# Reshaping a minibinder for a leucine-rich repeat protein

The starting design was a helical minibinder of 93 residues, lying against the strands and loops of leucine-rich repeat protein 1-like from the Anacardiaceae, or possibly one domain of it.

Target: MATKSAGQEATNSSKAVASWHSSRAYTTGCRCSGSCPMESSTGVSDPGGTGISSTSLDALSALKSALVDPQGALQSWDPNLVDPCTWFHVTCNDDNKVTRLDLGAYGLQGSLVPQLGSLANLQYLEIYRNQISGSIPAELGNLANLLSLDLYENQLSGPIPDSLGNLKALVFMRLNDNKLTGTVPESVKALTNGNLRILNVTNNQLSGPLFHSTG

Starting binder: MSKNEKLEKLLEEFEEEVKKSGEPDKPEIYRIANDISFVLLESPNPKAMKAMIKVLKRMKSKKVKEILKEALELAGDDDEIEEEIDKLEEEEN

This is the structural model for those sequences.
Amino acid sequence: MATKSAGQEATNSSKAVASWHSSRAYTTGCRCSGSCPMESSTGVSDPGGTGISSTSLDALSALKSALVDPQGALQSWDPNLVDPCTWFHVTCNDDNKVTRLDLGAYGLQGSLVPQLGSLANLQYLEIYRNQISGSIPAELGNLANLLSLDLYENQLSGPIPDSLGNLKALVFMRLNDNKLTGTVPESVKALTNGNLRILNVTNNQLSGPLFHSTG
Amino acid sequence: MSKNEKLEKLLEEFEEEVKKSGEPDKPEIYRIANDISFVLLESPNPKAMKAMIKVLKRMKSKKVKEILKEALELAGDDDEIEEEIDKLEEEEN
Repeated sequence: MATKSAGQEATNSSKAVASWHSSRAYTTGCRCSGSCPMESSTGVSDPGGTGISSTSLDALSALKSALVDPQGALQSWDPNLVDPCTWFHVTCNDDNKVTRLDLGAYGLQGSLVPQLGSLANLQYLEIYRNQISGSIPAELGNLANLLSLDLYENQLSGPIPDSLGNLKALVFMRLNDNKLTGTVPESVKALTNGNLRILNVTNNQLSGPLFHSTG
Repeated sequence: MSKNEKLEKLLEEFEEEVKKSGEPDKPEIYRIANDISFVLLESPNPKAMKAMIKVLKRMKSKKVKEILKEALELAGDDDEIEEEIDKLEEEEN
């Protein structure tokens, strides 16, 4: 029976900051095995500018693993690279947080993943014109800064999650030309009273009124 | 950078990408068109939309024109802009 690893080394953040390979922190690269003892009090554990983000790496690695990529669009998505902000189709802000995923029209297959909902700074999720199947993860409703959700022209199925009604900053929601079922949630329709300018759900298997809004 | 300057830069980038690629369905063309739509929707500006329509009229590729027209339709509730979009659709048919 396997025993648990030493519990105190499993603290959720310090290991991620110090464990990146020989690409040191943005100034010097970390030279220790994840727990640089004397430097934790100086802010080395959170340099802000190195581009290391364990949340972004985990989420994008999970997405790559769930996708089938015949065209090689995700070739640069190498989990051994220290900074997802260097990956093609990934855009980050000045704080090295992921703000855009631009994966439209790359012939991608497979499915979306709930871990995308952990990309708290994401503003643009552009995965249109692929062959993506499965359901829309409810966790996308966690993306409070999202401005554009473009999943149109895929093979997405199942219902539109109620949680997408939480996307109060959203300007574009284009889900047209999929295999979505059920109804458009009232919480999602209510977004048209706020920032949402476009709600396109045409060419699906939805019941009730189908509509898209133009601002 | 002002929104008009941002739009002009995006339109220049769009035209450059179309000239470079030879492949009208490149993902970069769709990305730039989507960004143009966001600039127009953040600050609706009929002058900027007319500049975009002028660029659209210069485009030769049907596919590229369709991509840019889709971005205009997302941005336009203006009757004048809708009329210009209708004219472009008639010219293609």

Every structure here was computed, and each change was judged from those predictions, without any measurement. Residues numbered 100 and above are the target's; lower numbers are the binder's unless marked.

Helix 2 made most of the contacts. At one end, Pro27 and Tyr30 rested on target loops. In the middle, Arg31, Asn34 and Asp35 met polar side chains. Farther along, Ser37, Phe38 and Leu41 gathered around Phe172. From helix 4, Glu70 paired with Arg129, and Leu74 touched Phe172 and Ile198. This design served as the current lead going in.

## Round 1: Tyr30Leu and Ser37Pro

Both changes fell on helix 2, where Tyr30 lay against Ala105, Tyr128 and Arg129, and Ser37 against Phe172. The pair was predicted to destabilize the complex greatly, and no reliable placement emerged. Proline probably disrupted the helix, though losing the aromatic ring may also have mattered.

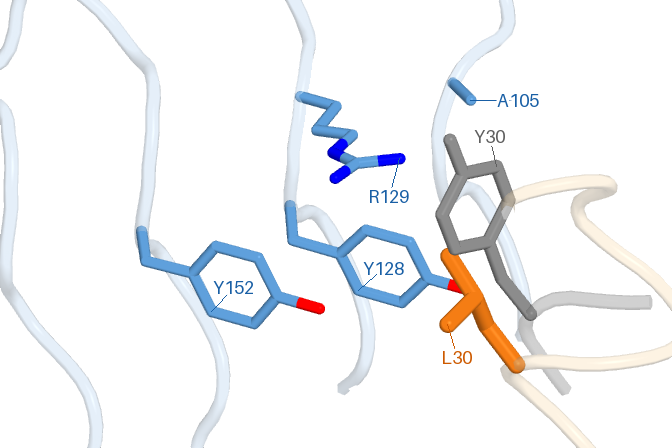
Tyr30Leu near Ala105, Tyr128 and Arg129, with the old side chain gray, the new one orange and target residues blue. Each close-up shows one of several predicted models, with close polar atoms joined by dashes; a bond that most other predictions lack is treated as absent in the text.

## Round 2: Leu11Ile, Asp25Glu and Ser43Asn

Leu11 in helix 1 and the loop residues Asp25 and Ser43 had no lasting contact with the target. The calculation favored their replacement, and this variant became the current lead. The new residues made no steady contacts either, while Asn34 lost its hydrogen bond to Glu126 and Phe38 left Leu147 and Val171. The contacts did not explain the gain.

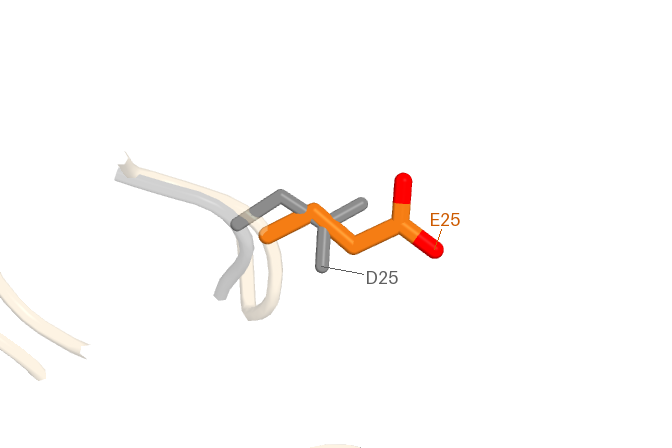
Asp25Glu, with no target residue near enough to draw.

## Round 3: Pro27Ser and Phe38Val

Pro27 sat on Ala105 and Tyr106, while Phe38 now lay against Tyr124, Glu126, Ser148 and Phe172. Serine and valine together were computed to be highly unfavorable. The binder's position became uncertain, plausibly because both patches lost nonpolar surface.

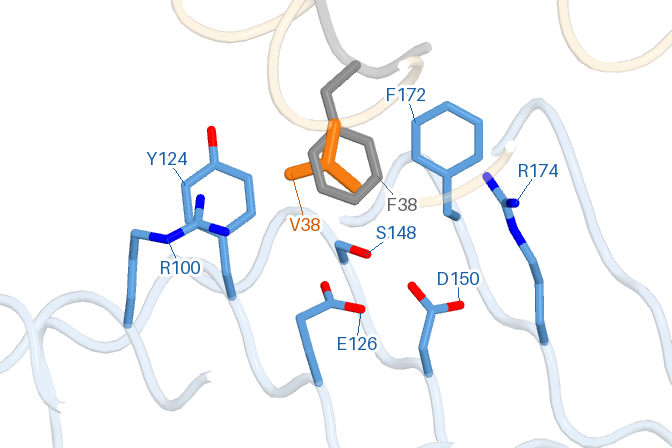
Phe38Val with Tyr124, Glu126, Ser148 and Phe172.

## Round 4: Asn34Tyr, Phe38Leu and Leu41Tyr

Asn34 grazed a polar cluster including Tyr128, Tyr152 and Arg174. Phe38 and Leu41 flanked Phe172, with Leu41 also making a backbone hydrogen bond with Arg197. The calculation strongly disfavored the trio and gave no trustworthy arrangement. Two bulky tyrosines may have crowded the interface just as position 38 lost its ring.

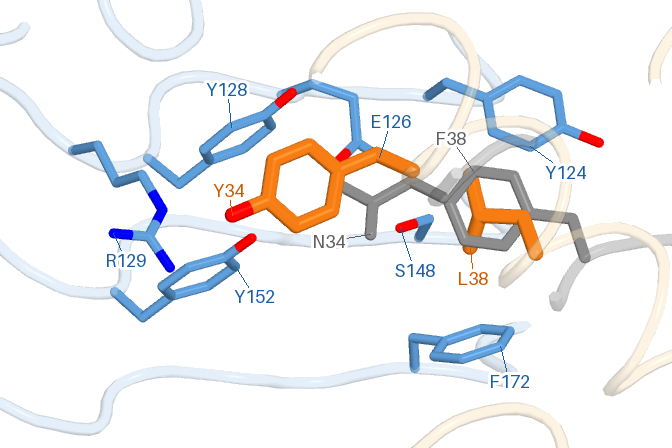
Asn34Tyr and Phe38Leu near Tyr124, Tyr128, Tyr152 and Phe172.

## Round 5: Arg31Leu, Leu41Val and Leu74Met

Arg31 lay against Asp102 and made a backbone hydrogen bond with Tyr128. Leu41 touched Phe172 and Arg197, and Leu74 brushed Phe172, Arg174 and Ile198. A large destabilization was predicted, with no dependable pose. Replacing a positive charge beside Asp102 with a greasy side chain was one plausible cause.

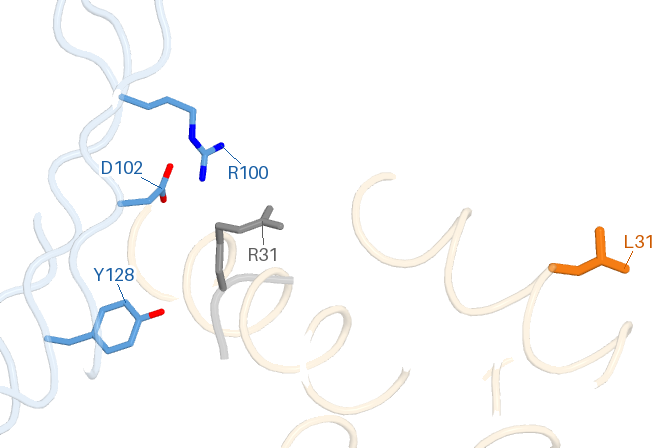
Arg31Leu beside Arg100, Asp102 and Tyr128.

## Round 6: Asp35Phe and Glu70Ile

Two acids became hydrophobic: Asp35, which formed a salt bridge with Arg100, and Glu70, now only just reaching Arg129. This proved very unfavorable in the calculation. The binder found no clear seat, perhaps because neither replacement could complement an arginine's charge.

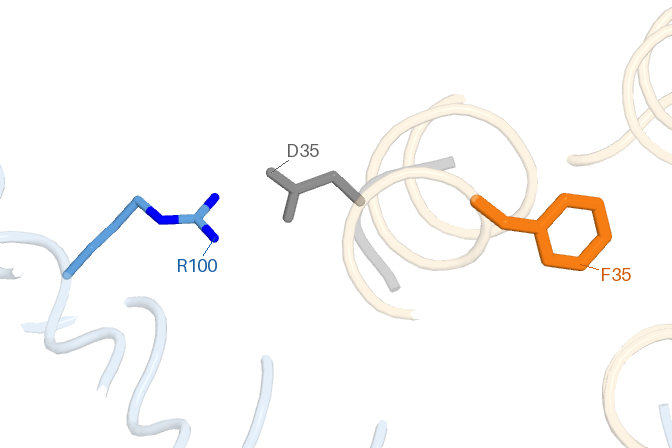
Asp35Phe opposite Arg100.

## Round 7: Leu41Val, Glu42Val and Asp86Glu

Of these residues, only Leu41 engaged the target, at Phe172 and Arg197. Glu42 sat beside it, and Asp86 was in helix 5. The set was predicted to stabilize the complex and became the current lead.

The binder shifted. Val41 packed against the same partners, and Val42 skimmed Val171. Asn34 gained a hydrogen bond to Tyr152, Ser37 met Phe172, and Phe38 regained Leu147. A shorter residue at 41 may have let the helix settle, although the same valine had not rescued the round 5 combination.

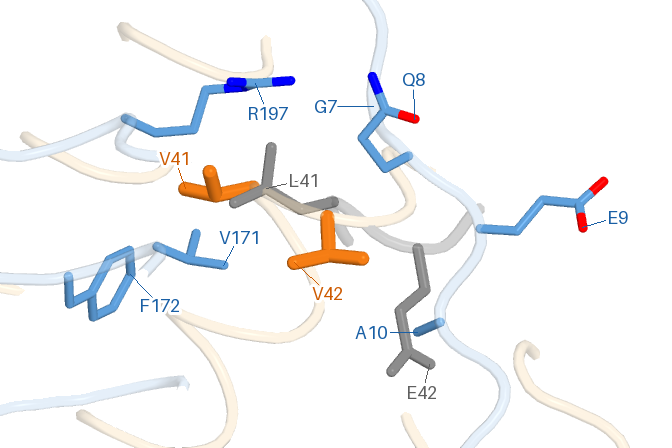
Leu41Val and Glu42Val near Val171, Phe172 and Arg197.

## Round 8: Phe38Thr, Asn43Arg and Asp77Tyr

Phe38 now occupied a patch formed by Tyr124, Leu147, Val171 and Phe172, whereas the loop residues Asn43 and Asp77 had no steady partners. The changes were heavily disfavored by the calculation, leaving the pose unresolved. Small, polar threonine would probably cover that hydrophobic patch poorly.

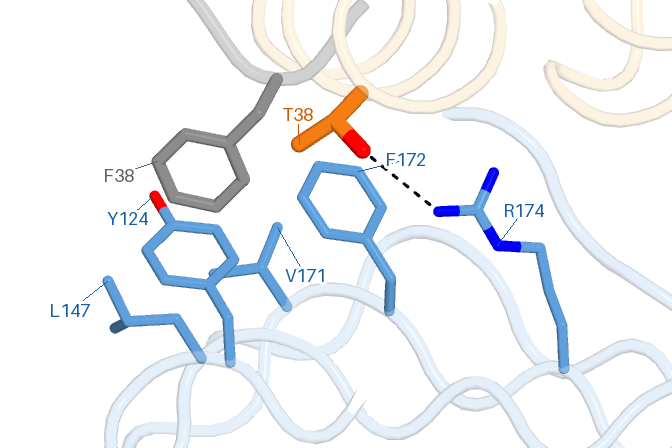
Phe38Thr facing Tyr124, Leu147, Val171 and Phe172.

## Round 9: Asp35Gln and Phe38Met

Here the Arg100 partner became neutral, and the ring on the hydrophobic patch became a flexible chain. The pair was predicted to destabilize the complex severely. In a shifted pose, Met38 kept phenylalanine's neighbors, but Gln35 only brushed Arg100 and the target's Arg24. The lost salt bridge, a poorer hydrophobic fit, or both could have been responsible.

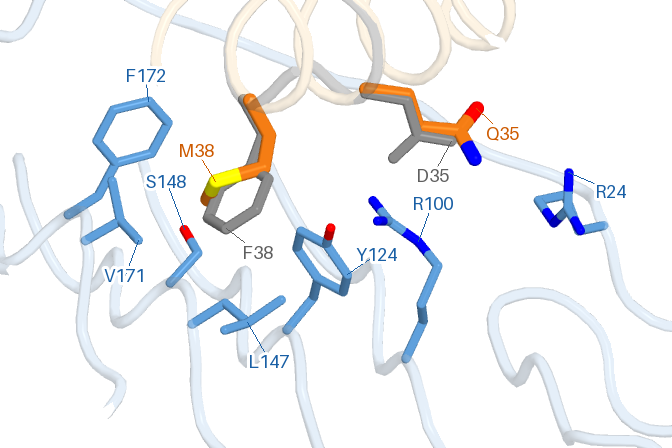
Asp35Gln and Phe38Met with Arg100, Tyr124, Leu147 and Phe172.

## Round 10: Phe38Tyr, Val41Leu and Gly76Glu

Phe38, on its hydrophobic patch, gained a hydroxyl. Val41, against Phe172 and Arg197, returned to leucine, and Gly76, in a loop with no steady contact, became acidic. The result was computed to be far less favorable, with no credible placement. Burying a hydroxyl can be costly, and losing glycine may have strained the loop.

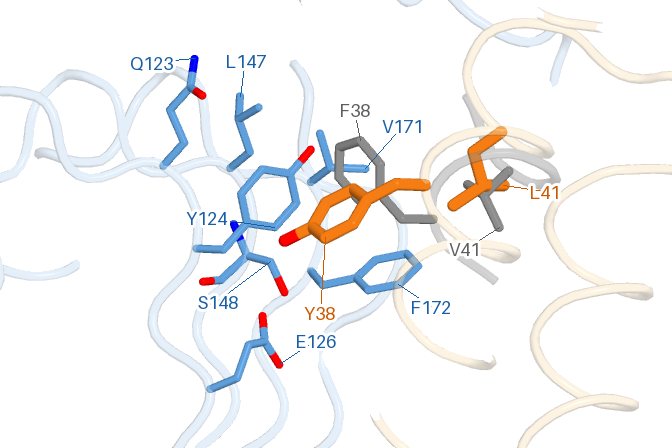
Phe38Tyr and Val41Leu near Tyr124, Leu147, Val171 and Phe172.

## Round 11: Pro27Asn and Lys63His

Pro27 rested on Ala105 and Tyr106, and Lys63 in helix 4 sat close to the like-charged Arg129. The calculation strongly disfavored changing them.

Yet Asn27 hydrogen-bonded to the Ala105 backbone while touching Tyr106, and His63 bonded to Arg129 and Glu153. As the binder shifted, however, Tyr30 lost its hydrogen bond to Arg129 and Ser37 left Phe172. The new bonds apparently did not make up for disturbing helix 2.

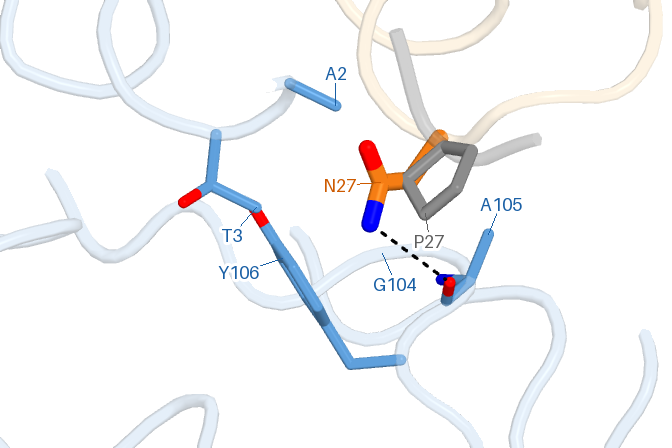
Pro27Asn beside Gly104, Ala105 and Tyr106.

## Round 12: Phe38Ala, Glu73Val and Leu74Glu

Phe38 covered the patch around Phe172, Leu74 leaned on Ile198, and Glu73 had no regular partner. The three changes were predicted to be deeply destabilizing, and the binder could not be placed with confidence. Removing the ring and setting a charge against Ile198 probably undermined two hydrophobic contacts at once.

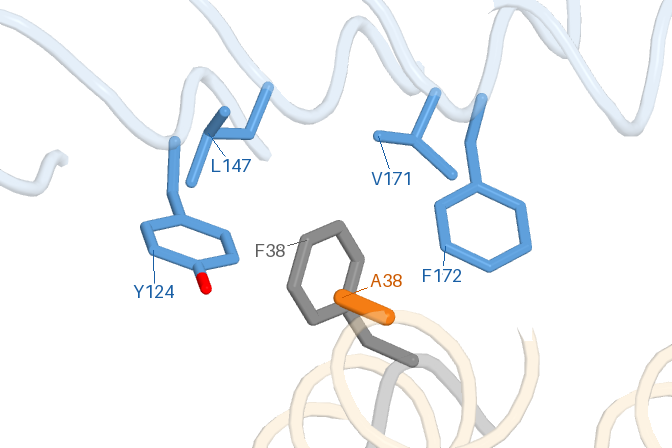
Phe38Ala with Tyr124, Leu147, Val171 and Phe172.

## Round 13: Ile67Trp, Glu70Tyr and Leu74Glu

Along helix 4, Ile67 lightly touched Tyr152 and Arg174, while Glu70 and Leu74 lay against Ile198. The variant was computed to be much less favorable. It adopted a different pose, with Trp67 on Arg129, Tyr70 lacking steady contact and Glu74 against Ile198. Two large rings and a new charge may have been too much for this edge.

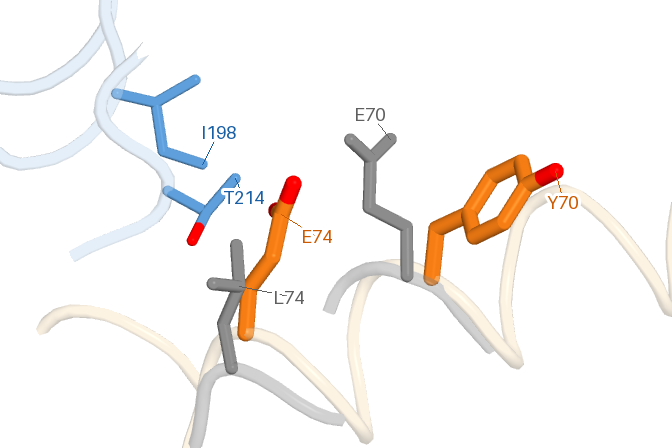
Glu70Tyr and Leu74Glu near Ile198 and Thr214.

## Round 14: Tyr30Arg and Val41Ala

Tyr30 lay against Tyr128 and hydrogen-bonded to Arg129; Val41 touched Phe172 and Arg197. The calculation disfavored the pair, though less sharply than the earlier setbacks.

Arg30 kept both neighbors but put a positive charge beside Arg129. Ala41 still touched Phe172 and made a backbone hydrogen bond with Arg197. With the pose shifted, Glu28 bonded to Tyr106, Asn34 traded Tyr152 for Glu126, and Arg31 lost its Tyr128 bond and approached Arg100. Charge repulsion likely contributed.

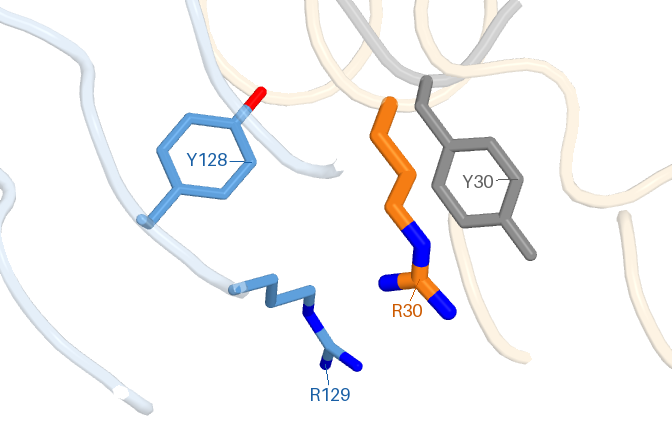
Tyr30Arg against Tyr128 and Arg129.

## Round 15: Glu66Lys and Leu74Val

Both positions lay in helix 4, where Glu66 had no steady partner and Leu74 contacted Ile198. These changes were computed to be favorable, and the variant took over as the current lead.

Lys66 made no lasting contact. After a shift in pose, Val74 packed against Arg197 and Ile198 and made a backbone hydrogen bond with Arg197, while Glu70 gained a hydrogen bond to Asn200. The shorter side chain may have let helix 4 approach, though its effect was not isolated.

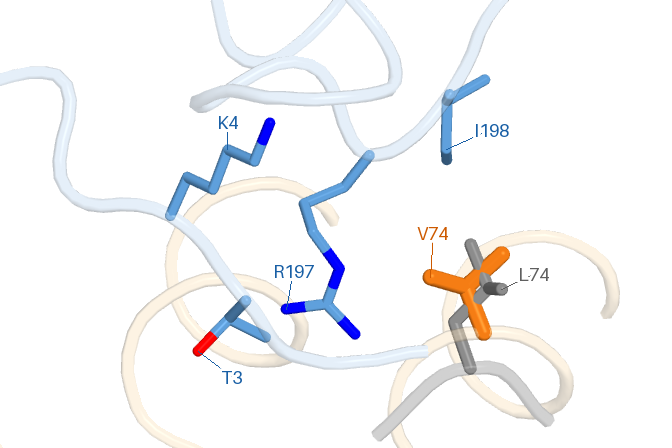
Leu74Val beside Arg197 and Ile198.

## Round 16: Glu25Asp, Asp35Gln and Phe38Leu

By now Glu25 formed a salt bridge with Arg129, as Asp35 did with Arg100, and Phe38 remained on its patch. Changing all three was predicted to destabilize the complex substantially.

Asp25 and Gln35 scarcely reached their arginines. Leu38 kept the ring's neighbors, but the binder moved and Val74 lost its Arg197 bond. The loss of both salt bridges offered a likely explanation, possibly compounded by the missing ring.

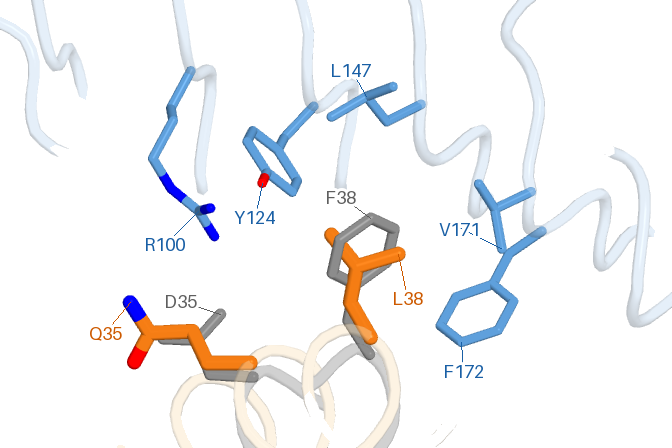
Asp35Gln and Phe38Leu with Arg100, Tyr124, Leu147 and Phe172.

## Round 17: Pro27Phe, Phe38Trp and Val41Lys

Larger residues replaced Pro27 on Ala105 and Tyr106, Phe38 on the hydrophobic patch, and Val41 against Phe172 and Arg197. The calculation disfavored this by a wide margin and settled on no convincing pose. The rings may have been too bulky, and lysine would have brought a like charge toward Arg197.

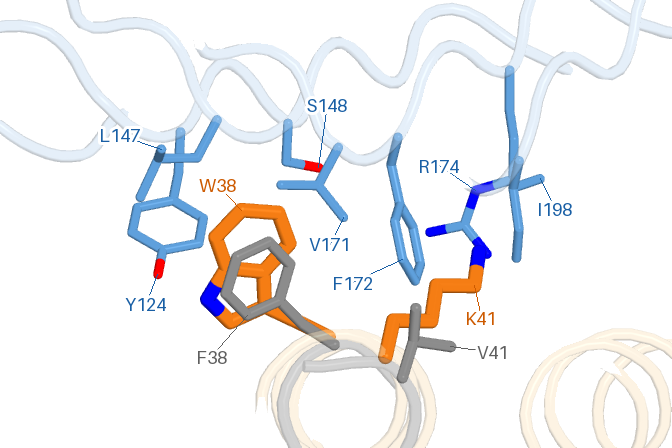
Phe38Trp and Val41Lys near Tyr124, Val171, Phe172 and Ile198.

## Round 18: Asn34Thr, Asp35His and Val41Leu

Asn34 now hydrogen-bonded to Tyr128, Tyr152 and Arg174, Asp35 paired with Arg100, and Val41 sat by Phe172 and Arg197. The combination was computed to be strongly unfavorable, with the binder's placement in doubt. Threonine probably could not reproduce the amide's network, and histidine lacked the negative charge.

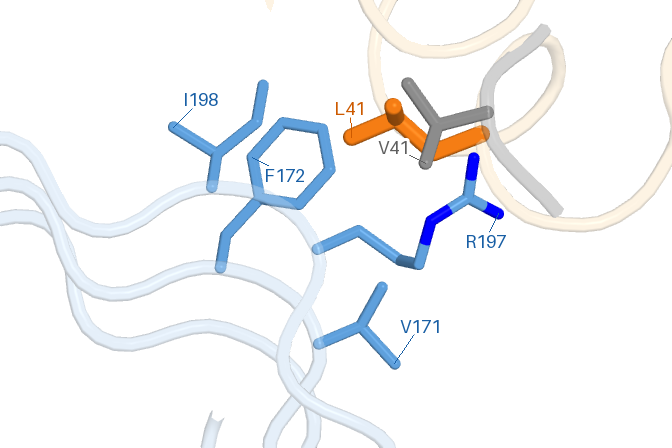
Val41Leu near Val171, Phe172, Arg197 and Ile198.

## The resulting design

The best design was the lead from round 15, carrying Leu11Ile, Asp25Glu, Leu41Val, Glu42Val, Ser43Asn, Glu66Lys, Leu74Val and Asp86Glu. It was computed to be far more favorable than the start, with a confidently predicted interface.

Final binder: MSKNEKLEKLIEEFEEEVKKSGEPEKPEIYRIANDISFVLVVNPNPKAMKAMIKVLKRMKSKKVKKILKEALEVAGDDDEIEEEIEKLEEEEN

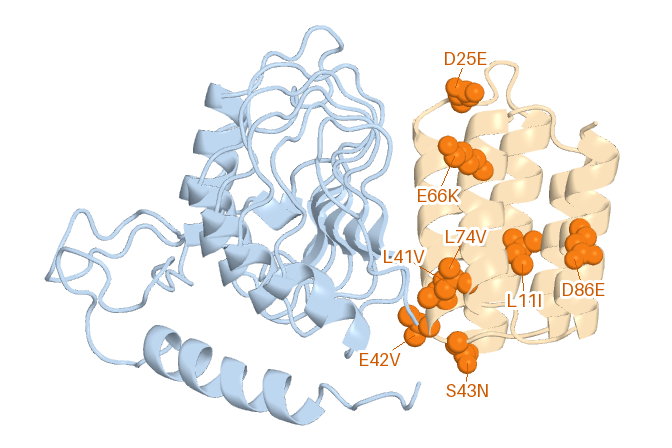
The final complex, with the target pale blue, the binder pale orange and the changed side chains as orange spheres.

## What this target wants

Because changes always came in groups, the preferences at single positions remained inferences. The predictions favored keeping the core of helix 2, notably Phe38 against Tyr124, Leu147, Val171 and Phe172. Every variant replacing it, whether with a smaller, larger or more polar residue, was strongly disfavored.

Around that ring, they favored polar partners for the target's polar surface: Asp35 for Arg100, Glu25 for Arg129, Arg31 by Asp102, and the Asn34 amide among Tyr128, Tyr152 and Arg174. Pro27 and Tyr30 covered the loops, Ser37 fitted against Phe172, and Glu70 reached Asn200. Near Phe172, Arg197 and Ile198, compact hydrophobic valines at 41 and 74 accompanied the computed gains.

The predictions argued against proline in the middle of helix 2, bulky additions at the interface, losing the acid at 35, positive charge at 30 or 41, and glutamate at 74. They favored modest trimming at the edges that left the central contacts of helix 2 in place.